# Designing a minibinder against a ribosomal-protein-S5p-alanine acetyltransferase

The site on this Myxococcota acetyltransferase poses a problem of mixed chemistry. Arginines and histidines lie beside leucine, proline and valine, on a surface made of helices, strands and loops. A binder has to cover the nonpolar parts while leaving the charged groups in contact with water or a suitable partner.

The target, which may be one domain of the full protein: MRPRLETKRLVLRLAEPLEAHLVVDYLDRNRAHLARWEPDPPPGFYTEAYWRERIHQLRREEDEGRLVRVHMFERGARDARVVGTIGLSNIVRGAFHNAHLGFGLDGALEGHGYMREALEAMIEYAFGPLELHRLEANHQPHNLRSAGLLRRLGFVPTGYARDYLHIDGTWRDHVQTALINDRWRKSSRSS

The starting binder, with 63 residues in four helices: SDDDENEDLDEEEREDALEFMKGVVKLLKKEGLLKILKKLSKSLSKYFRDIVEEAIKEVEEEE

Predicted starting complex, target first:
Amino acid sequence: MRPRLETKRLVLRLAEPLEAHLVVDYLDRNRAHLARWEPDPPPGFYTEAYWRERIHQLRREEDEGRLVRVHMFERGARDARVVGTIGLSNIVRGAFHNAHLGFGLDGALEGHGYMREALEAMIEYAFGPLELHRLEANHQPHNLRSAGLLRRLGFVPTGYARDYLHIDGTWRDHVQTALINDRWRKSSRSS
Amino acid sequence: SDDDENEDLDEEEREDALEFMKGVVKLLKKEGLLKILKKLSKSLSKYFRDIVEEAIKEVEEEE
């Protein structure tokens, strides 16, 4: 099940393979901005060919229930434009009902509430239709914009991971955080 | 630099970050790991260090 979520200013959906150029444009505009916070990209990351294939792969993983990934599109724009990404990865059922939350925003849009608006919708989707119980989000300690945003969304610190990810030339510590769905219910619908 | 991106935080965003950092400080004090955060803050930016120092001060005042 692939989401298409609408907010006041955004549409959240996975880009189509034919929209790979929009994803590349977003990544190119934000290359320096994102490099400080995200792992080194694989070969070909900034090409349309890479993203056409990657989007097909993401569709397959979503169909298998292992992840959900959306691009953030500005609502009502004359030309479609990607301005961010949100991902729920490592979706595990059974006793966990858990996902890892990751997100990134166009540097030009920071400070205007876009990511909060998007994450509120994504969390509602994660806890409602996806029936998840927990979301985990980890951030580098000095990523203060992400720290403050996660607090406003109700995440709390749960741990500290030494040398968690290799980013920008070195192993980086991360603060571990979580948000619990206090209203979680196992689906009992028969059809 | 780190300061460039953090210095774009408005006052509300800074306050959110400070309150979250207080939670991180409490967690790390309980685990005996606060010196790791202090060392990291000295190696990064003055803005981040100031937030960490303020969080530590406020947590200690609440105790």
């Amino acid at each position: 099940m692939r989401p298409r979520l609408e907010t006041k200013r955004l549409v959240l959906r996975l880009a189509e393979p034919l929209e790979a150029h929009l994803v590349v444009d977003y990544l190119d505009r934000n290359r320096a901005h994102l490099a400080r916070w995200e792992p080194d990209p694989p070969p070909g990351f900034y090409t349309e060919a890479y993203w056409r294939e990657r989007i097909h792969q993401l569709r397959r993983e979503e169909d298998e229930g292992r992840l959900v990934r959306v691009h953030m599109f500005e609502r009502g724009a004359r030309d479609a434009r990607v301005v961010g990404t949100i991902g729920l990865s490592n979706i595990v059922r059974g006793a966990f009902h858990n996902a890892h939350l990751g997100f990134g925003l166009d540097g030009a849009l920071e400070g205007h509430g876009y990511m909060r608006e998007a994450l509120e919708a994504m969390i509602e989707y994660a806890f409602g239709p996806l029936e998840l119980h927990r979301l985990e989000a980890n951030h580098q300690p000095h990523n203060l914009r992400s720290a403050g945003l996660l607090r406003r969304l109700g995440f709390v610190p749960t741990g500290y991971a030494r040398d968690y990810l290799h980013i920008d030339g070195t192993w980086r510590d991360h603060v571990q955080t979580a948000l619990i769905n206090d209203r979680w219910r196992k689906s009992s619908r028969s059809s | 630099s780190d300061d460039d991106e953090n210095e774009d935080l408005d006052e509300e965003e800074r306050e959110d970050a400070l309150e979250f950092m207080k939670g991180v400080v409490k967690l790390l004090k309980k685990e005996g790991l606060l010196k790791i955060l202090k060392k990291l803050s000295k190696s990064l930016s003055k803005y981040f260090r100031d937030i960490v120092e303020e969080a530590i001060k406020e947590v200690e005042e609440e105790e």

All structures and effects described here come from computation, not from experiment. Each design makes one replacement in the current lead, the best design up to that point.

## 1. E5→W

If E5→W is introduced into the binder, binding to the target is predicted to stay about the same. In the binder's first helix, E5 forms a salt bridge with target R36 and hydrogen bonds with H33 and W37. Tryptophan gives up these polar links and rests against R36, W37 and H142, while binder D2 loses contact with H142. The broad ring may make up for the lost bonds. The starting design remains the lead.

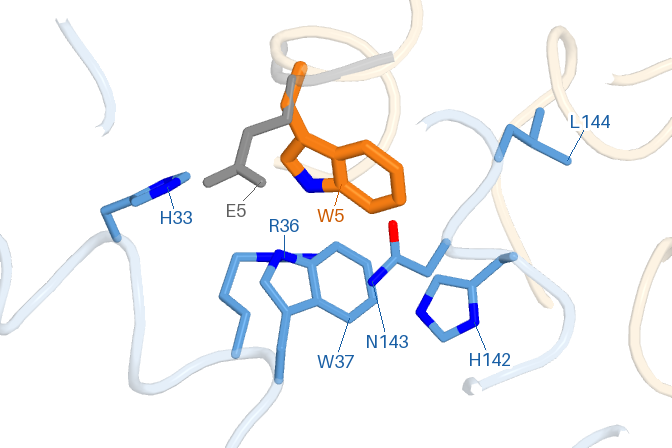
E5→W near target H33, R36, W37 and H142, with the old side chain in gray, the new one in orange and target residues in blue. These views use one predicted model apiece and draw its polar contacts as dashes; a bond that most other predictions lack is treated as absent in the text.

## 2. L9→E

The L9→E variant is built from the current lead and is predicted to be a far weaker binder. L9, in the loop after the binder's first helix, lies against target R145. Glutamate might seem a natural partner for arginine, but the variant has no reliable modelled placement on the target. Arginine also has a hydrocarbon stem, and covering it with leucine may be worth more here than an opposite charge. L9 stays.

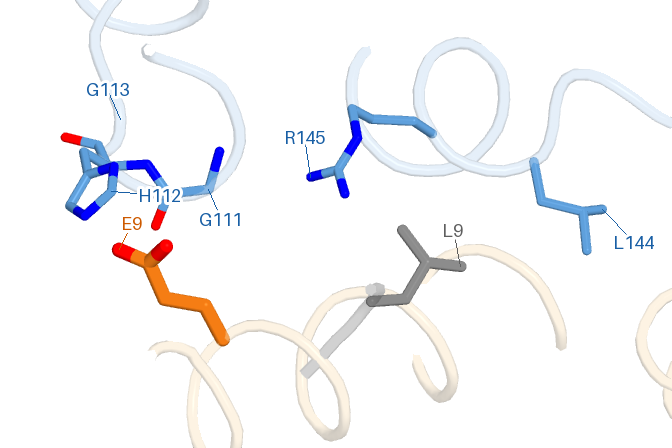
L9→E laid onto the earlier design's pose, near target L144 and R145.

## 3. E12→Q

Computed scoring of E12→Q places it level with the current lead. E12, in the binder's second helix, touches target R152 and forms a salt bridge with it. Glutamine has a similar shape but no charge, and makes no consistent contact with the target. The bridge appears dispensable, perhaps because binder D16 also pairs with R152. The lead is unchanged.

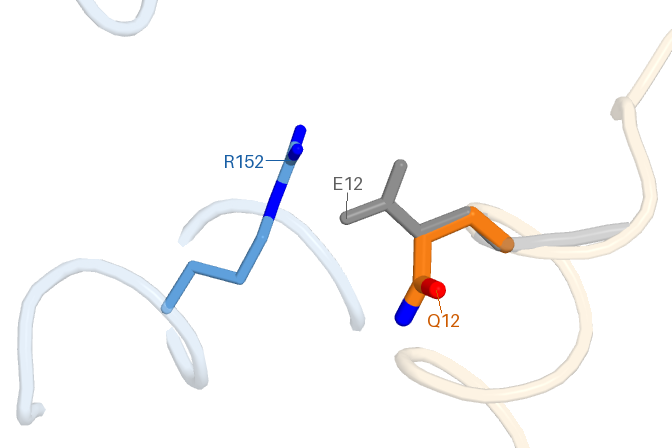
E12→Q beside target R152.

## 4. I36→S

With I36→S in the binder, binding is expected to weaken. From the binder's third helix, I36 presses against target Y160 and R162. The small, polar serine only grazes them, and binder E12 also loses its packing against R152. The likely cost is the loss of nonpolar cover over the tyrosine ring and arginine stem. I36 is retained.

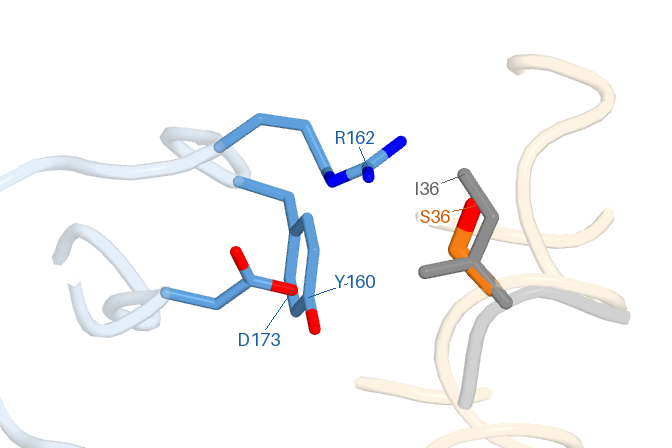
I36→S near target Y160, R162 and D173.

## 5. A17→Y

Built from the current lead, the A17→Y variant is modelled as a much weaker binder. A17 points its methyl group from the binder's second helix toward target L144. With tyrosine there, no convincing bound arrangement emerges, so there are no new contacts to inspect. A plausible reading is that the two proteins approach too closely here to admit a ring. Alanine stays.

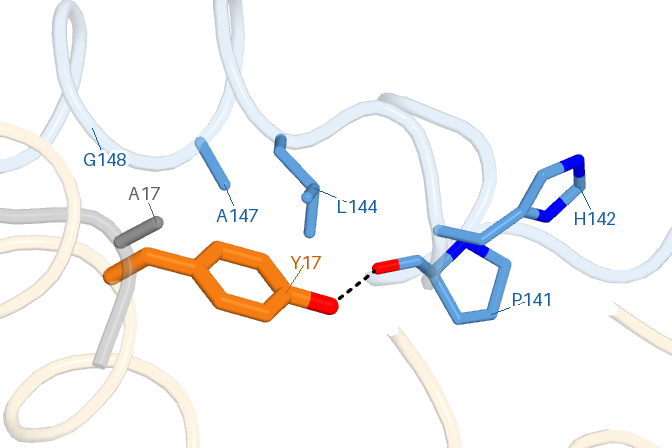
A17→Y near target P141, L144, A147 and G148.

## 6. F48→Y

The prediction for F48→Y places it far below the current lead. F48, in the binder's fourth helix, sits against target P141, H142 and L144. Tyrosine adds only a hydroxyl, yet the model can no longer place the binder with confidence. That group may lack room, or may be buried without a hydrogen-bond partner. The replacement is dropped.

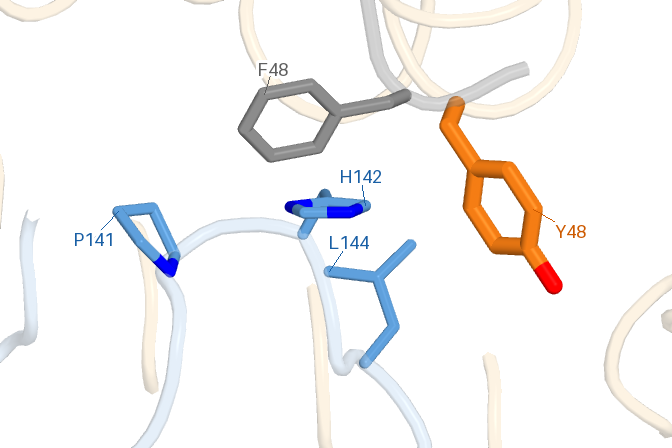
F48→Y laid onto the earlier design's pose, with target P141, H142 and L144.

## 7. L28→F

If L28→F is introduced, predicted binding weakens sharply. L28, in the binder's second helix, contacts target Y160. Phenylalanine could in principle stack on that tyrosine, but the variant finds no dependable position on the target. Both side chains are nonpolar, so the larger, flatter shape is the probable difficulty. The lead keeps L28.

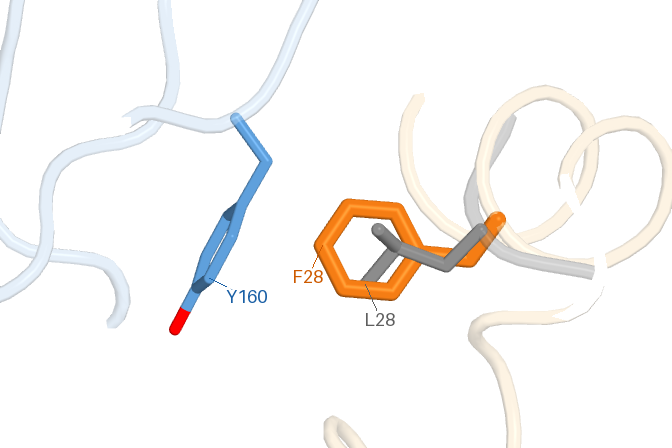
L28→F beside target Y160.

## 8. D16→G

The D16→G variant of the current lead is predicted to be by far the weaker binder. D16, in the binder's second helix, lies over target G148 and R152 and forms salt bridges with R151 and R152. The glycine variant yields no trustworthy model of the complex. Glycine removes the charge and the packing, and also tends to destabilize helices, so this design cannot separate those causes. D16 stays.

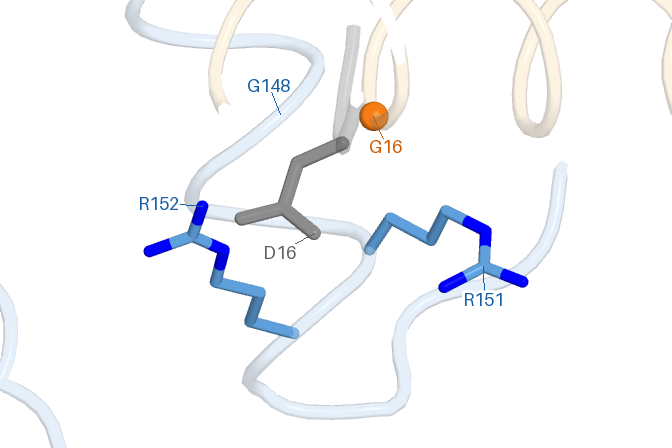
D16→G near target G148, R151 and R152.

## 9. F48→I

Computed scoring puts F48→I below the current lead. Isoleucine keeps the contacts with target H142 and L144 but does not reach P141. Elsewhere in the binder, M21 gains contact with L144, D2 leaves H142, and E5 loses its hydrogen bonds to H33 and W37. Taken with the tyrosine result, this suggests a space closely matched to phenylalanine, which isoleucine fills incompletely. F48 is kept.

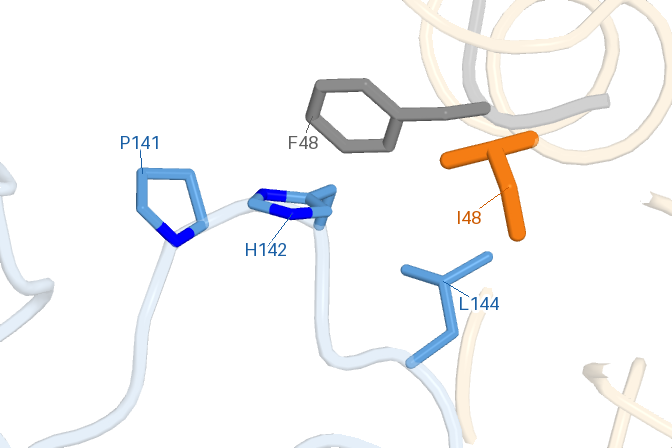
F48→I with target P141, H142 and L144.

## 10. F20→R

Introducing F20→R is expected to weaken binding. F20, in the binder's second helix, occupies a largely nonpolar patch formed by target H139, A147, R151, V156, P157 and T177. Arginine keeps A147, R151 and P157 and adds a hydrogen bond to the backbone of target F155.

The binder also shifts. Its E7 gains a backbone hydrogen bond with target R145, its M21 meets L144 and its L33 meets Y160, while D2 leaves H142 and E5 loses its bonds to H33 and W37. These gains apparently do not repay the cost of placing a positive charge in the patch, next to R151. The lead is unchanged.

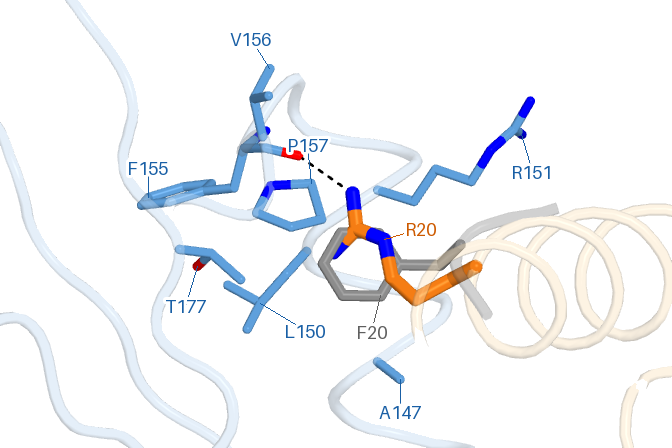
F20→R near target A147, R151, F155 and P157.

## 11. E12→N

The E12→N variant is built from the current lead and is predicted to be neither stronger nor weaker. Asparagine, shorter than glutamate and neutral, loses the salt bridge and only brushes target R152. As with glutamine, this suggests that the charge at binder position 12 contributes little. The lead retains E12.

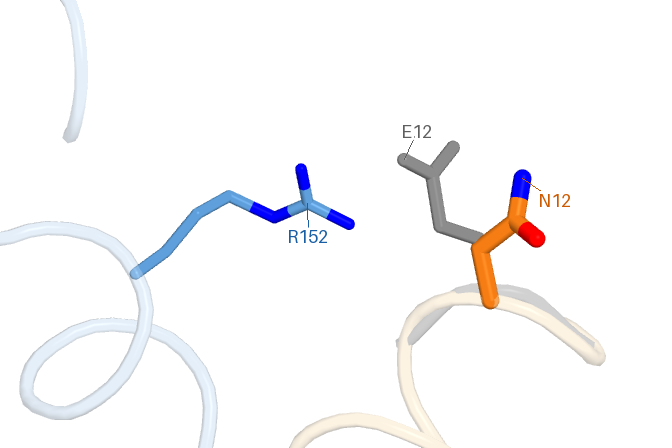
E12→N beside target R152.

## 12. F20→M

Computed scoring of F20→M places it far above the current lead. Methionine keeps target A147, R151, P157 and T177, gives up H139 and V156, and newly reaches L150. Its flexible, uncharged chain may settle into the patch better than a rigid ring, without the charge that arginine brings.

The gain comes even though binder E5 loses its hydrogen bond to H33, D16 its salt bridge with R151, and L27 its contact with P157. Fit at position 20 seems to outweigh these losses. This design becomes the lead, and M20 is carried forward.

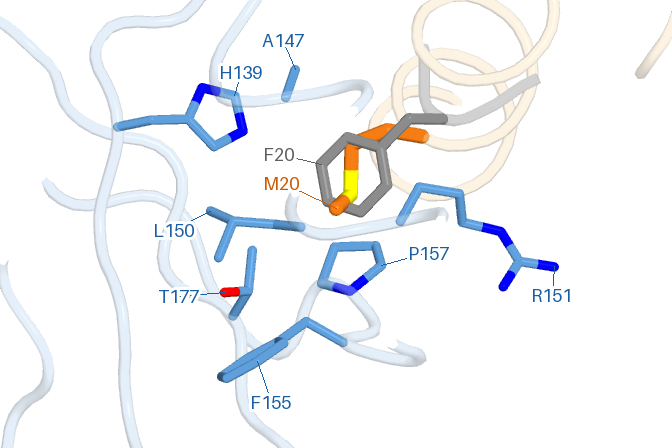
F20→M near target A147, L150, R151, P157 and T177.

## 13. E5→P

If E5→P is introduced into the new lead, predicted binding stays about the same. Proline trades the salt bridge with target R36 for packing against R36 and W37, and binder N6 gains a hydrogen bond to the backbone of target L144. With tryptophan also tolerated, position 5 appears able to use either polar or nonpolar contacts. The lead keeps E5.

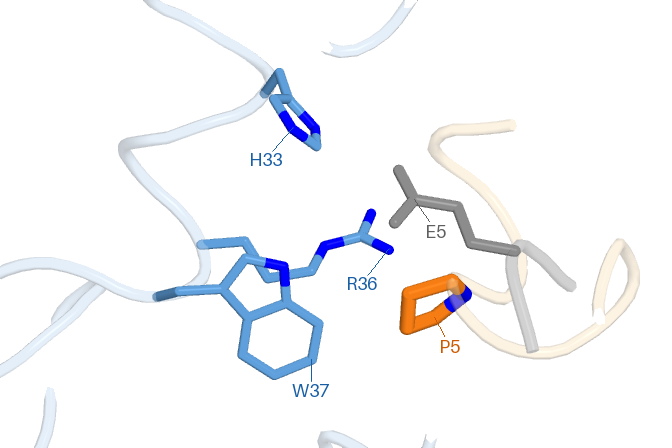
E5→P near target H33, R36 and W37.

## 14. E13→A

Made from the current lead, the E13→A variant is modelled as neither a stronger nor a weaker binder. E13, in the binder's second helix, forms a salt bridge with target R145. Alanine loses it and only skims G148, while binder E5 gains packing against R36. The bridge may be worth little because water competes for both charges. E13 stays.

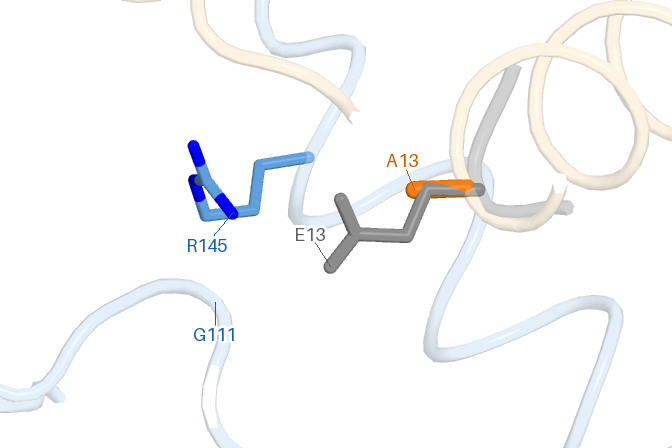
E13→A near target G111 and R145.

## 15. L44→E

The prediction for L44→E places it above the current lead. L44, in the loop between the binder's third and fourth helices, touches target H142. Glutamate has no lasting contact with the target, so its own contacts do not explain the gain. Binder K39 does acquire a salt bridge with target D173, which hints at an indirect effect through a small local adjustment. This design becomes the lead.

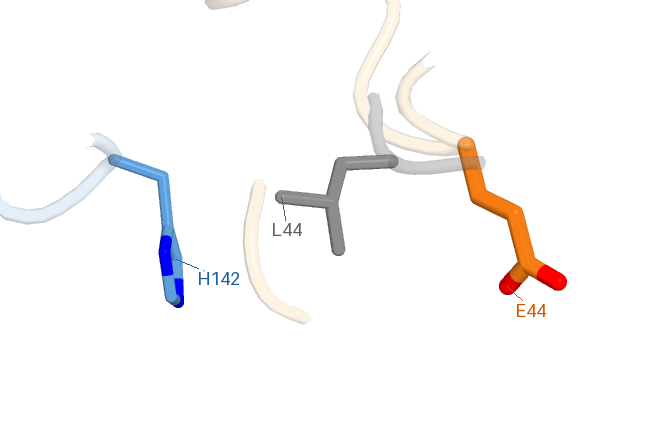
L44→E beside target H142.

## The best design

The best design combines F20→M and L44→E. Its interface is modelled with confidence, and it is predicted to bind far better than the starting design.

Its sequence: SDDDENEDLDEEEREDALEMMKGVVKLLKKEGLLKILKKLSKSESKYFRDIVEEAIKEVEEEE

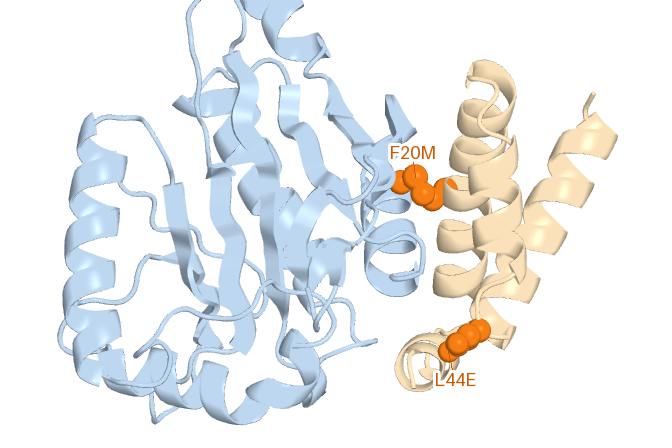
The whole final complex, with the target in pale blue, the binder in pale orange and the side chains that differ from the start as orange spheres.

## What this target wants from a binder

The predictions favor closely fitted nonpolar side chains at the heart of the interface. They prefer methionine at binder position 20, against target A147, L150 and P157, and phenylalanine at 48, against P141, H142 and L144. They also favor a small residue at 17 facing L144, leucine at 9 against R145, and leucine at 28 and isoleucine at 36 around Y160. Binder V24, L27, L40, Y47 and I51 add further packing, but their importance is untested.

Among charged positions, the predictions support keeping binder D16 opposite target R152. They also favor glutamate over leucine at 44, apparently for indirect reasons. Positions 5, 12 and 13 each give up a salt bridge at little computed cost.

The replacements to avoid, on these predictions, are bulky rings at 17 and 28, tyrosine or isoleucine at 48, serine at 36, glycine at 16, glutamate at 9 and arginine at 20. Although the site is rich in arginine, the models appear to reward a good nonpolar fit more than additional charge pairing.